The target is the Type 4 fimbrial biogenesis protein PilX N-terminal domain-containing protein from a Deltaproteobacteria bacterium.

Target sequence: MTAIGLLSIVLLGTAVGADRATRFTEYSKTAATALTLVQDESEQLMAAAAGSAALAAGAHGDASNPITSTGAAGGTYTRTWTVTSNSPTAGLLSINVQVAWNLYGSDYNVNQVVIRCTSAC

Starting antibody Fv, numbered sequentially along each chain: VH: EVQLVESGGGLVQPGGSLRLSCVASGFNFRYYFMNWVRQAPGKGLEWLSYINVAGTIIYYADSVKGRFTISRDNAKNSMYLQMNSLRAEDTAVYYCVRITFTNTDRGTVPKMDSWGQGTLVTVSS VL: DIVMTQSPLSLPVTPGEPASISCRSSQSLLDNGVTLLDWYLQKPGQSPQLLIYLVSNRDSGVPDRFSGSGSGTDFTLKISRVEAEDVGVYYCMQKDPPYTFGQGTRLEIK

Folding the sequences together gives this model.
Amino acid sequence: MTAIGLLSIVLLGTAVGADRATRFTEYSKTAATALTLVQDESEQLMAAAAGSAALAAGAHGDASNPITSTGAAGGTYTRTWTVTSNSPTAGLLSINVQVAWNLYGSDYNVNQVVIRCTSAC
Amino acid sequence: EVQLVESGGGLVQPGGSLRLSCVASGFNFRYYFMNWVRQAPGKGLEWLSYINVAGTIIYYADSVKGRFTISRDNAKNSMYLQMNSLRAEDTAVYYCVRITFTNTDRGTVPKMDSWGQGTLVTVSS
Amino acid sequence: DIVMTQSPLSLPVTPGEPASISCRSSQSLLDNGVTLLDWYLQKPGQSPQLLIYLVSNRDSGVPDRFSGSGSGTDFTLKISRVEAEDVGVYYCMQKDPPYTFGQGTRLEIK
């Protein structure tokens, strides 16, 4: 093997290692952001007044999706939630809040399920 | 321009299987819930299934539960419907349908705003 | 499943005259201050298109001669002056999963 061939192998190995470390750091950062967005919406839904349209049965989502880390339009996160009435039992709502994003061609998501009363318990 | 193009329809015998595809273009497919809706010839609309953006929350109508499987591949901008144990009553045009969320003064609401052209499935001996 | 019942199933109309289509659900569609009912139009040879969402809200591009009303279990779609392009089948749909459609009302010009 020539000196040029050995140098090329070393440079490729170093570039792959640096790329993987960068991807993991970005995943950790984006996952932390996604969890914050999930928690923010979960808290809003738990605090929402009875009769809020966000609590109706079925699918929901931010109208400005994809959203930024602060919930503004023009980001990379998709925040949605799904409301199931009378779950786990009559008088309750089960709400699955999800944030999904794509990073380096791979899809990721995080979820939180919260349960609240439909109205006053 | 939003486009939804179904394919994979055709003639199949009772008890057979068929896989439908829906390819999306003109929007970022991964941000949207998707549906399948069918219409038997000369008949009304019947909702079949929806799938969330991540493919992790799925609902089926009772008429197809256990026989049909919805899935999606966001990298390919595609949704699929695997149809097994087909019956004559499954003969229909199958539509790919997008759900969007829009603001109202009471919060966001879903609507089925974009429909494909449909693909015909005929189940016959 | 929530059953949606439309009447009439066939509606011949003279151009320029009003039309009214009724839709009834087997249970109340009111859920947390919103009523989960939409209307669709399928013109001949076309895919369905959204017309009215949440009882009374016209989708973008829908003429103001279309209006929706109702509450609880009884809903009405009205066309104040029917035009030739309004021909087709009108469906109501409730959207508490599993979603269900009415049977359809075929509007035709006499």

Every structure and outcome described here is a computed prediction, and none comes from a measurement.

## Step 1

What does heavy-chain Y31->F do in CDR-H1?

Result: Predicted binding is about the same, so the starting design remains the reference, the design that each new mutation is made on and compared with. Either ring rests against target P66, which suggests that the tyrosine hydroxyl adds little.

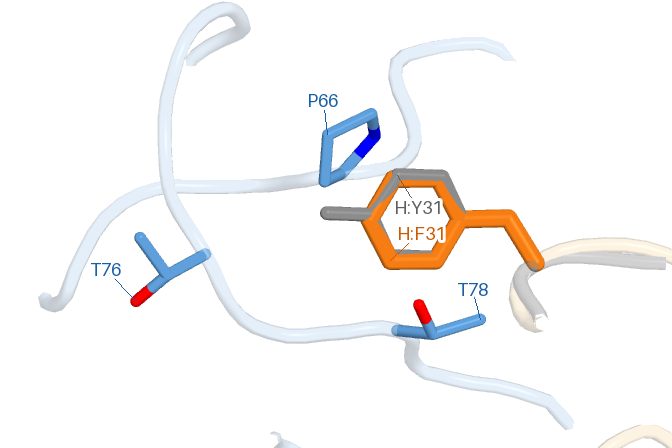
Heavy-chain Y31->F near target P66, T76 and T78, with the old side chain in gray, the new one in orange and target residues in blue. Only one of the repeated predictions is pictured each time, with dashes for its possible hydrogen bonds; some don't hold up in repeat predictions, and the text doesn't count them.

## Step 2

How does heavy-chain P110->F fare in CDR-H3?

Result: It is predicted to weaken binding, and proline stays. Both residues only graze target A59, so the contacts do not explain the loss. Proline restricts the backbone and may help hold the loop's shape.

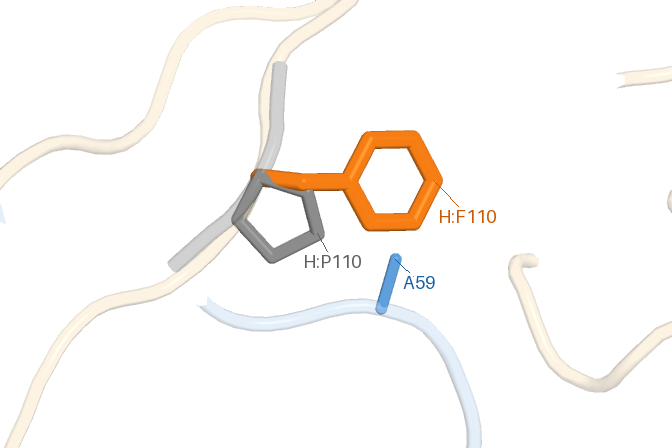
Heavy-chain P110->F beside target A59.

## Step 3

What follows from heavy-chain F33->Y in CDR-H1?

Result: Predicted binding is much weaker, and the mutation is dropped. Phenylalanine lies against target A59 and T80, whereas the tyrosine variant cannot be placed on the target with confidence. The site may lack room or a hydrogen-bond partner for the added hydroxyl.

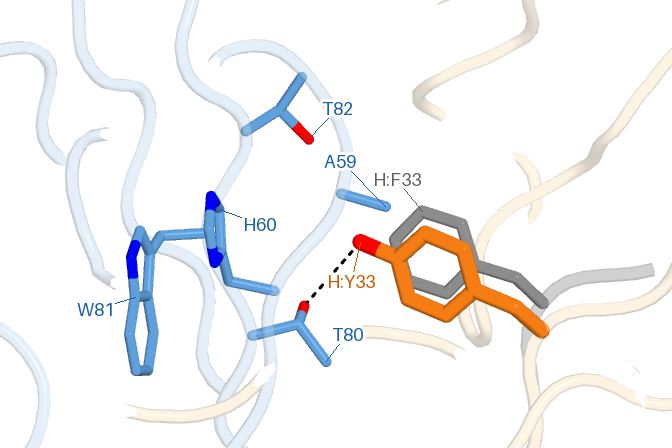
Heavy-chain F33->Y with target A59, H60, T80, W81 and T82.

## Step 4

What is the effect of light-chain V34->H in CDR-L1?

Result: The calculation strongly disfavors it, so valine is kept. Histidine meets target A53 just as valine does, leaving the cause unclear. A larger, more polar ring may suit the alanine methyl group less well than a compact hydrophobic side chain.

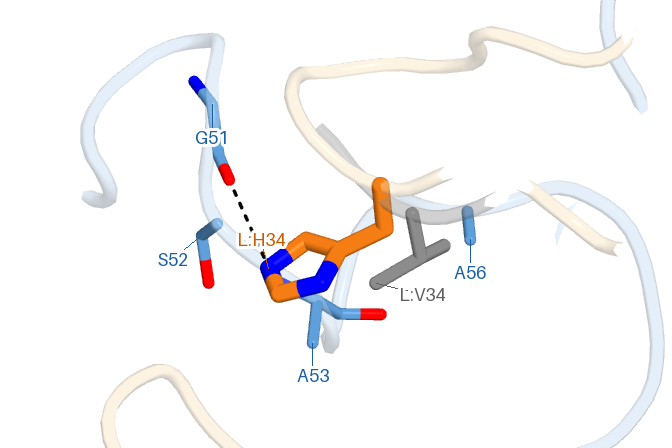
Light-chain V34->H near target G51, S52, A53 and A56.

## Step 5

What happens with heavy-chain T108->Y in CDR-H3?

Result: Predicted binding is essentially unchanged, as is the reference. Threonine hydrogen-bonds to the backbone of target G61. Tyrosine instead bonds through its own backbone to target H60 and lies against G61, A63 and W81. The broader contact may simply offset the lost bond.

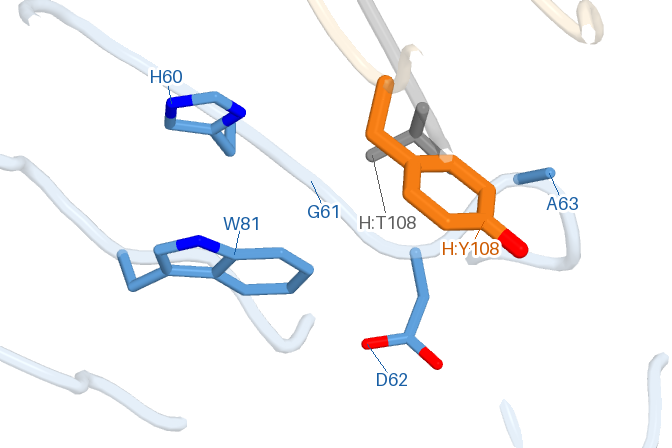
Heavy-chain T108->Y among target H60, G61, D62, A63 and W81.

## Step 6

How does the design respond to heavy-chain V53->L in CDR-H2?

Result: The mutation is predicted to weaken binding greatly and is set aside. Valine sits against target T78, but leucine yields no reliable model of the complex. Since both are hydrophobic, leucine's extra length or different branching is a plausible cause.

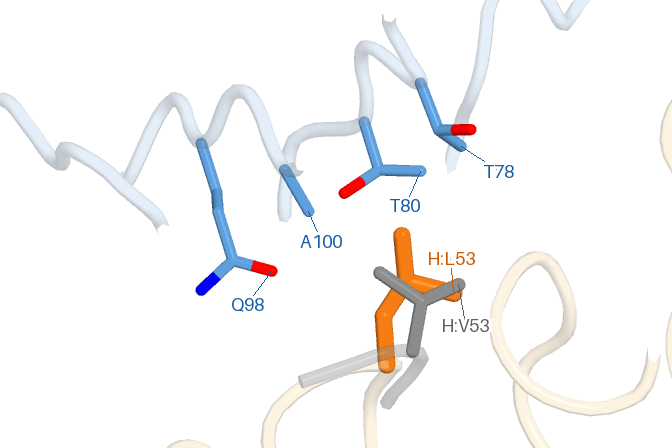
Heavy-chain V53->L near target T78, T80, Q98 and A100.

## Step 7

What does heavy-chain R106->G do in CDR-H3?

Result: Predicted binding is stronger, and this variant becomes the reference. Arginine makes a backbone-to-backbone hydrogen bond with target A53. Glycine makes one with target A54 instead, and its backbone also bonds to target S52. Shedding the long, charged side chain and gaining flexibility may let the main chain settle against this stretch of small residues.

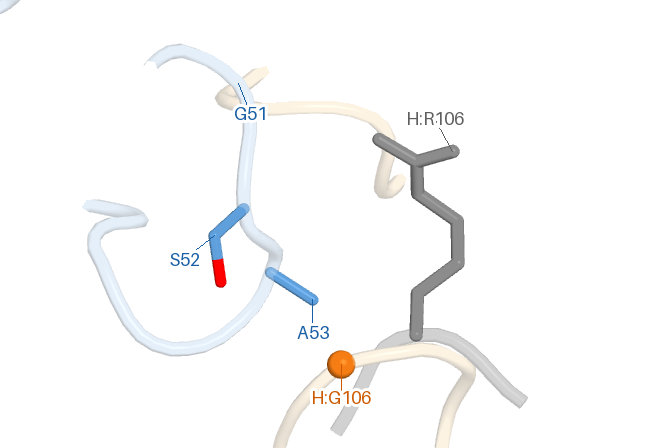
Heavy-chain R106->G beside target G51, S52 and A53.

## Step 8

What comes of heavy-chain D105->M, next door in CDR-H3?

Result: The calculation has no clear preference, and aspartate stays. Either residue makes only glancing contact with target A53. Exchanging a charge for a hydrophobic group probably matters little because the side chain is hardly engaged with the target.

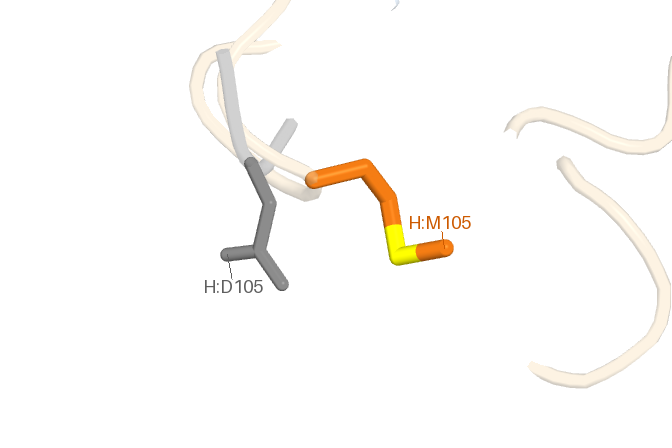
Heavy-chain D105->M, with no target residue close enough to be drawn.

## Step 9

How does heavy-chain P110->L fare in CDR-H3?

Result: Predicted binding is much weaker, so the reference keeps proline. Contact with target A59 remains marginal, while heavy-chain I57 in CDR-H2 loses its contact with target T82. Together with the phenylalanine result, this suggests that proline has a structural role that affects how the antibody sits.

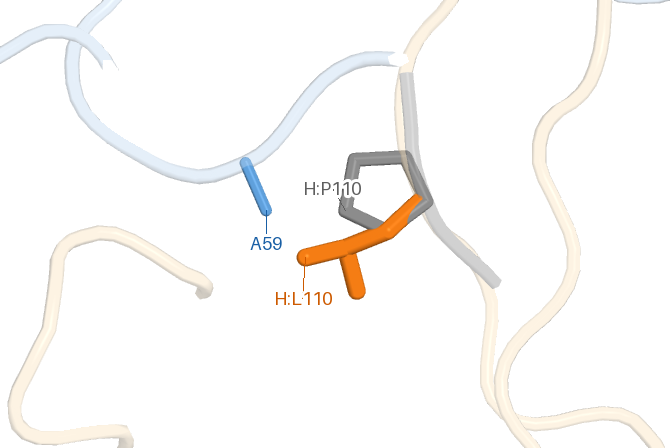
Heavy-chain P110->L beside target A59.

## Step 10

What is the effect of heavy-chain G107->A in CDR-H3?

Result: Predicted binding stays about level, and glycine is retained. Glycine brushes target A53 and A54, and alanine only A53. Elsewhere, heavy-chain G106 loses its bonds to target S52 and A54, and heavy-chain I57 leaves target T82. In return, heavy-chain N103 meets target A63 and heavy-chain T108 forms new bonds with target H60 and G61. The gains and losses appear to cancel.

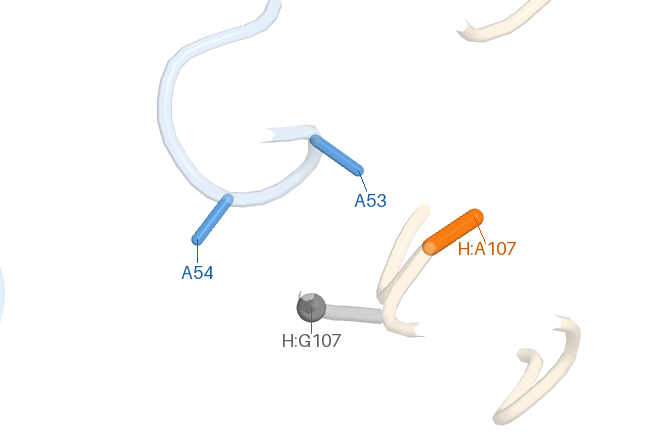
Heavy-chain G107->A near target A53 and A54.

## Step 11

What happens with heavy-chain T108->D in CDR-H3?

Result: It is strongly disfavored by the calculation and is not kept. In the reference, threonine hydrogen-bonds with target H60 and the G61 backbone while resting against G61 and A63. The aspartate variant has no dependable placement. Since the larger tyrosine is tolerated in step 5, the cost of burying a negative charge seems a likelier cause than size.

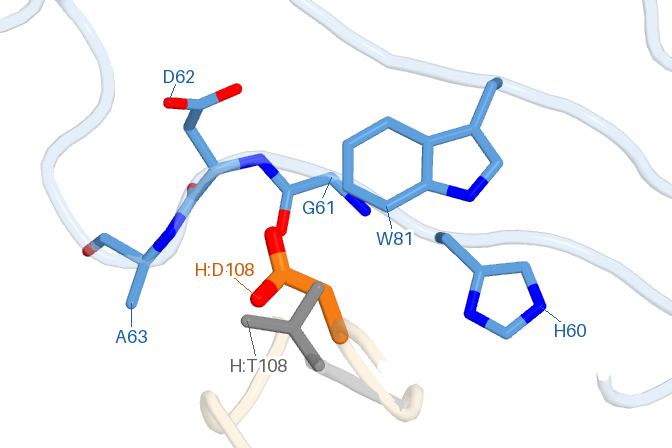
Heavy-chain T108->D, laid onto the earlier design's pose, with target H60, G61, D62, A63 and W81.

## Step 12

What follows from light-chain N32->Q in CDR-L1?

Result: The mutation is predicted to strengthen binding and joins heavy-chain R106->G in the reference. Glutamine preserves asparagine's contacts with target G51, L55 and A56 and its bonds to the G51 and A53 backbones. It trades a bond to the target L55 backbone for one to the T118 backbone, while heavy-chain G106 loses its bond to target S52. The extra methylene may let the amide reach a better-placed partner.

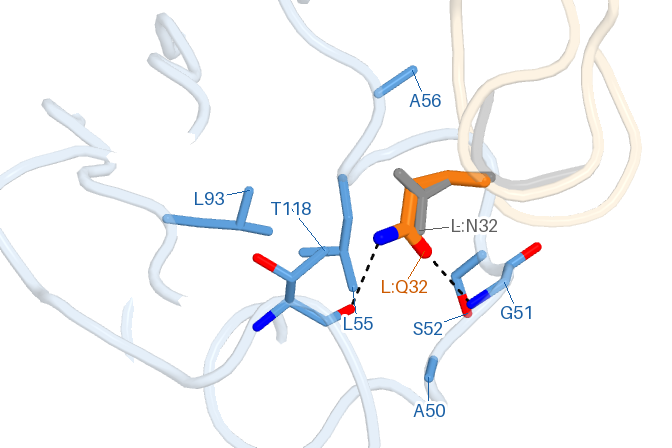
Light-chain N32->Q among target A50, G51, S52, L55, A56 and T118.

## Step 13

What does heavy-chain G107->S do in CDR-H3?

Result: Predicted binding hardly moves, and the reference stands. Like alanine, serine skims target A53 but no longer A54. Heavy-chain N103 gains contact with target A63, and heavy-chain T108 rearranges its bonds with target H60 and G61. Heavy-chain G106 loses its bond to target A54, and heavy-chain I57 its contact with target N96. Again the exchange seems even.

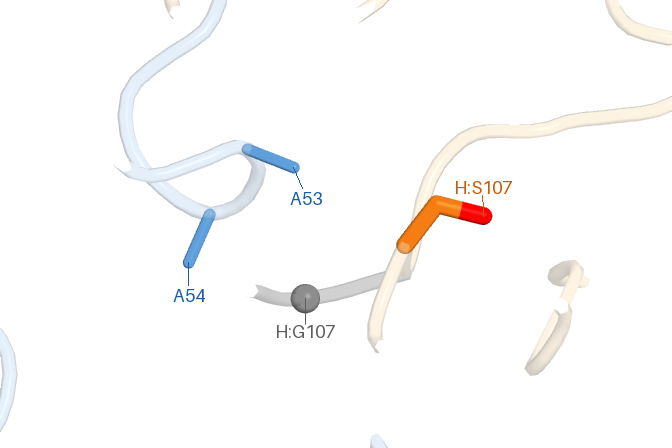
Heavy-chain G107->S near target A53 and A54.

## Step 14

How does heavy-chain V53->T fare in CDR-H2?

Result: Predicted binding is weaker, so valine stays. Threonine has nearly the same shape and still meets target T78, but it replaces a methyl group with a hydroxyl. Taken with the leucine result, this suggests that the position needs both valine's shape and its nonpolar surface.

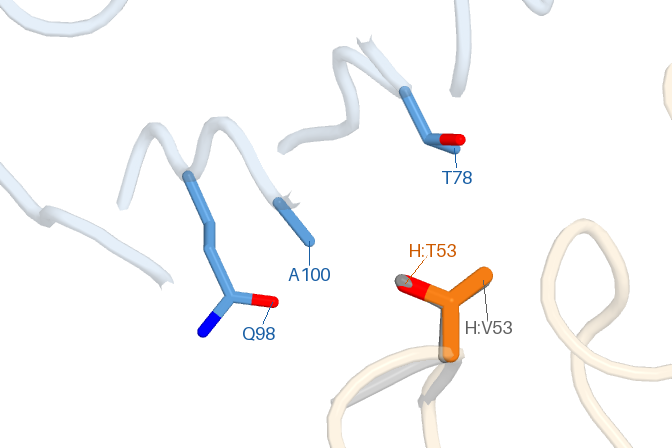
Heavy-chain V53->T with target T78, Q98 and A100.

## Step 15

What comes of light-chain V34->Y in CDR-L1?

Result: It is predicted to weaken binding sharply and is discarded. Contact with target A53 persists, but light-chain Q32 loses its backbone-to-backbone bond with that residue. Both rings tried here fare badly, so bulk may keep the loop from seating closely.

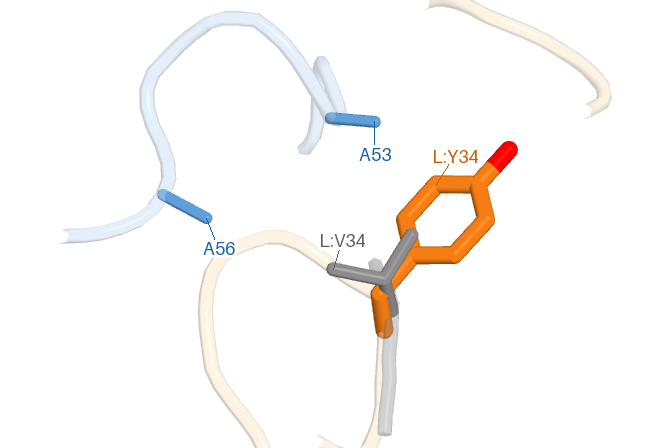
Light-chain V34->Y near target A53 and A56.

## Step 16

What does heavy-chain P110->F do in CDR-H3 of the current reference?

Result: The calculation disfavors it, as in step 2, and proline remains. Contact with target A59 is faint before and after and offers no explanation. The preference for proline survives the mutations adopted since then, consistent with a role in loop shape.

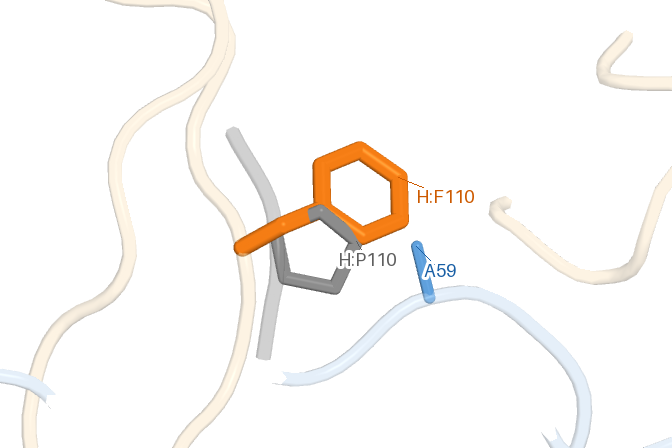
Heavy-chain P110->F next to target A59.

## Step 17

What is the effect of light-chain D31->Y in CDR-L1?

Result: It is favored by the calculation and enters the reference. Aspartate touches target A56 and hydrogen-bonds to the A57 backbone. Tyrosine gives up that bond but spreads across target G51, S52, A53 and A56, small residues that plausibly let a flat ring lie close.

Elsewhere, heavy-chain Y50 gains contact with target A59, light-chain P97 meets target A57, and light-chain Q32 bonds to the target A50 backbone. Heavy-chain A54 and T108 lose contact with target N109 and A63, respectively, and heavy-chain N74 loses its bond to target D107. The benefit may therefore reflect a shift in seating as well as the ring itself.

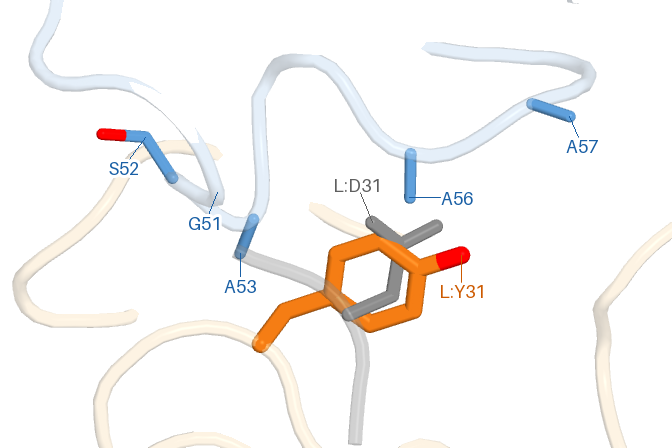
Light-chain D31->Y, with the old binder laid onto the new pose, near target G51, S52, A53, A56 and A57.

## The final design

Which design comes out best?

It combines heavy-chain R106->G + light-chain N32->Q + light-chain D31->Y, and its predicted binding is much stronger than that of the starting design. Its interface is modelled with confidence.

Final sequence: VH: EVQLVESGGGLVQPGGSLRLSCVASGFNFRYYFMNWVRQAPGKGLEWLSYINVAGTIIYYADSVKGRFTISRDNAKNSMYLQMNSLRAEDTAVYYCVRITFTNTDGGTVPKMDSWGQGTLVTVSS VL: DIVMTQSPLSLPVTPGEPASISCRSSQSLLYQGVTLLDWYLQKPGQSPQLLIYLVSNRDSGVPDRFSGSGSGTDFTLKISRVEAEDVGVYYCMQKDPPYTFGQGTRLEIK

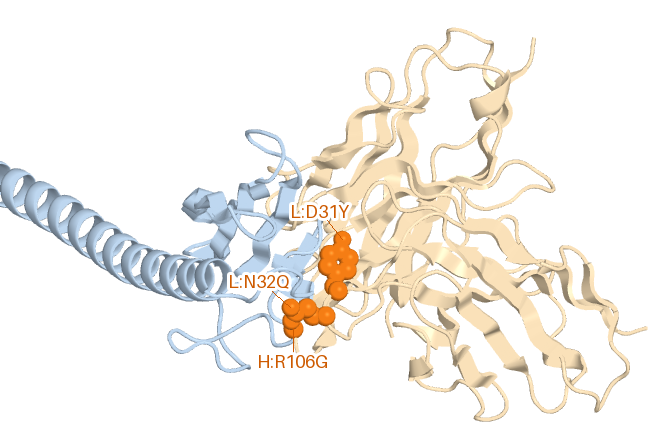
The whole final complex, with the target in pale blue, the binder in pale orange and the side chains that differ from the start as orange spheres.

## What does this target want from a binder?

Along target A50 to G58, a stretch rich in small residues, the predictions favor close surface contact and hydrogen bonds to the backbone. Light-chain Y31 supplies a flat ring, light-chain Q32 a long neutral amide and light-chain V34 a compact hydrophobic group, with light-chain P97 against target A57 and G58. Heavy-chain position 106 bonds through its main chain, and glycine is favored over arginine there.

On the target's strands, the predictions favor nonpolar side chains of the original size: heavy-chain F33 against target A59 and T80, and heavy-chain V53 against target T78. Heavy-chain position 108 accepts uncharged threonine or tyrosine beside target H60 and G61.

Other modelled contacts are untested by mutation. Heavy-chain Y50 and F101 cover target G58 to G61, heavy-chain I57 meets target T82 and N96, heavy-chain N52 and T56 hydrogen-bond to target Q98, and heavy-chain R30 forms a salt bridge with target D107.

The predictions argue against histidine or tyrosine at light-chain 34 and, in the heavy chain, an added hydroxyl at 33, a longer or more polar residue at 53, and aspartate at 108. They also favor keeping heavy-chain P110, despite its scant contact with the target. The mutations tried at heavy-chain 31, 105 and 107 make little predicted difference.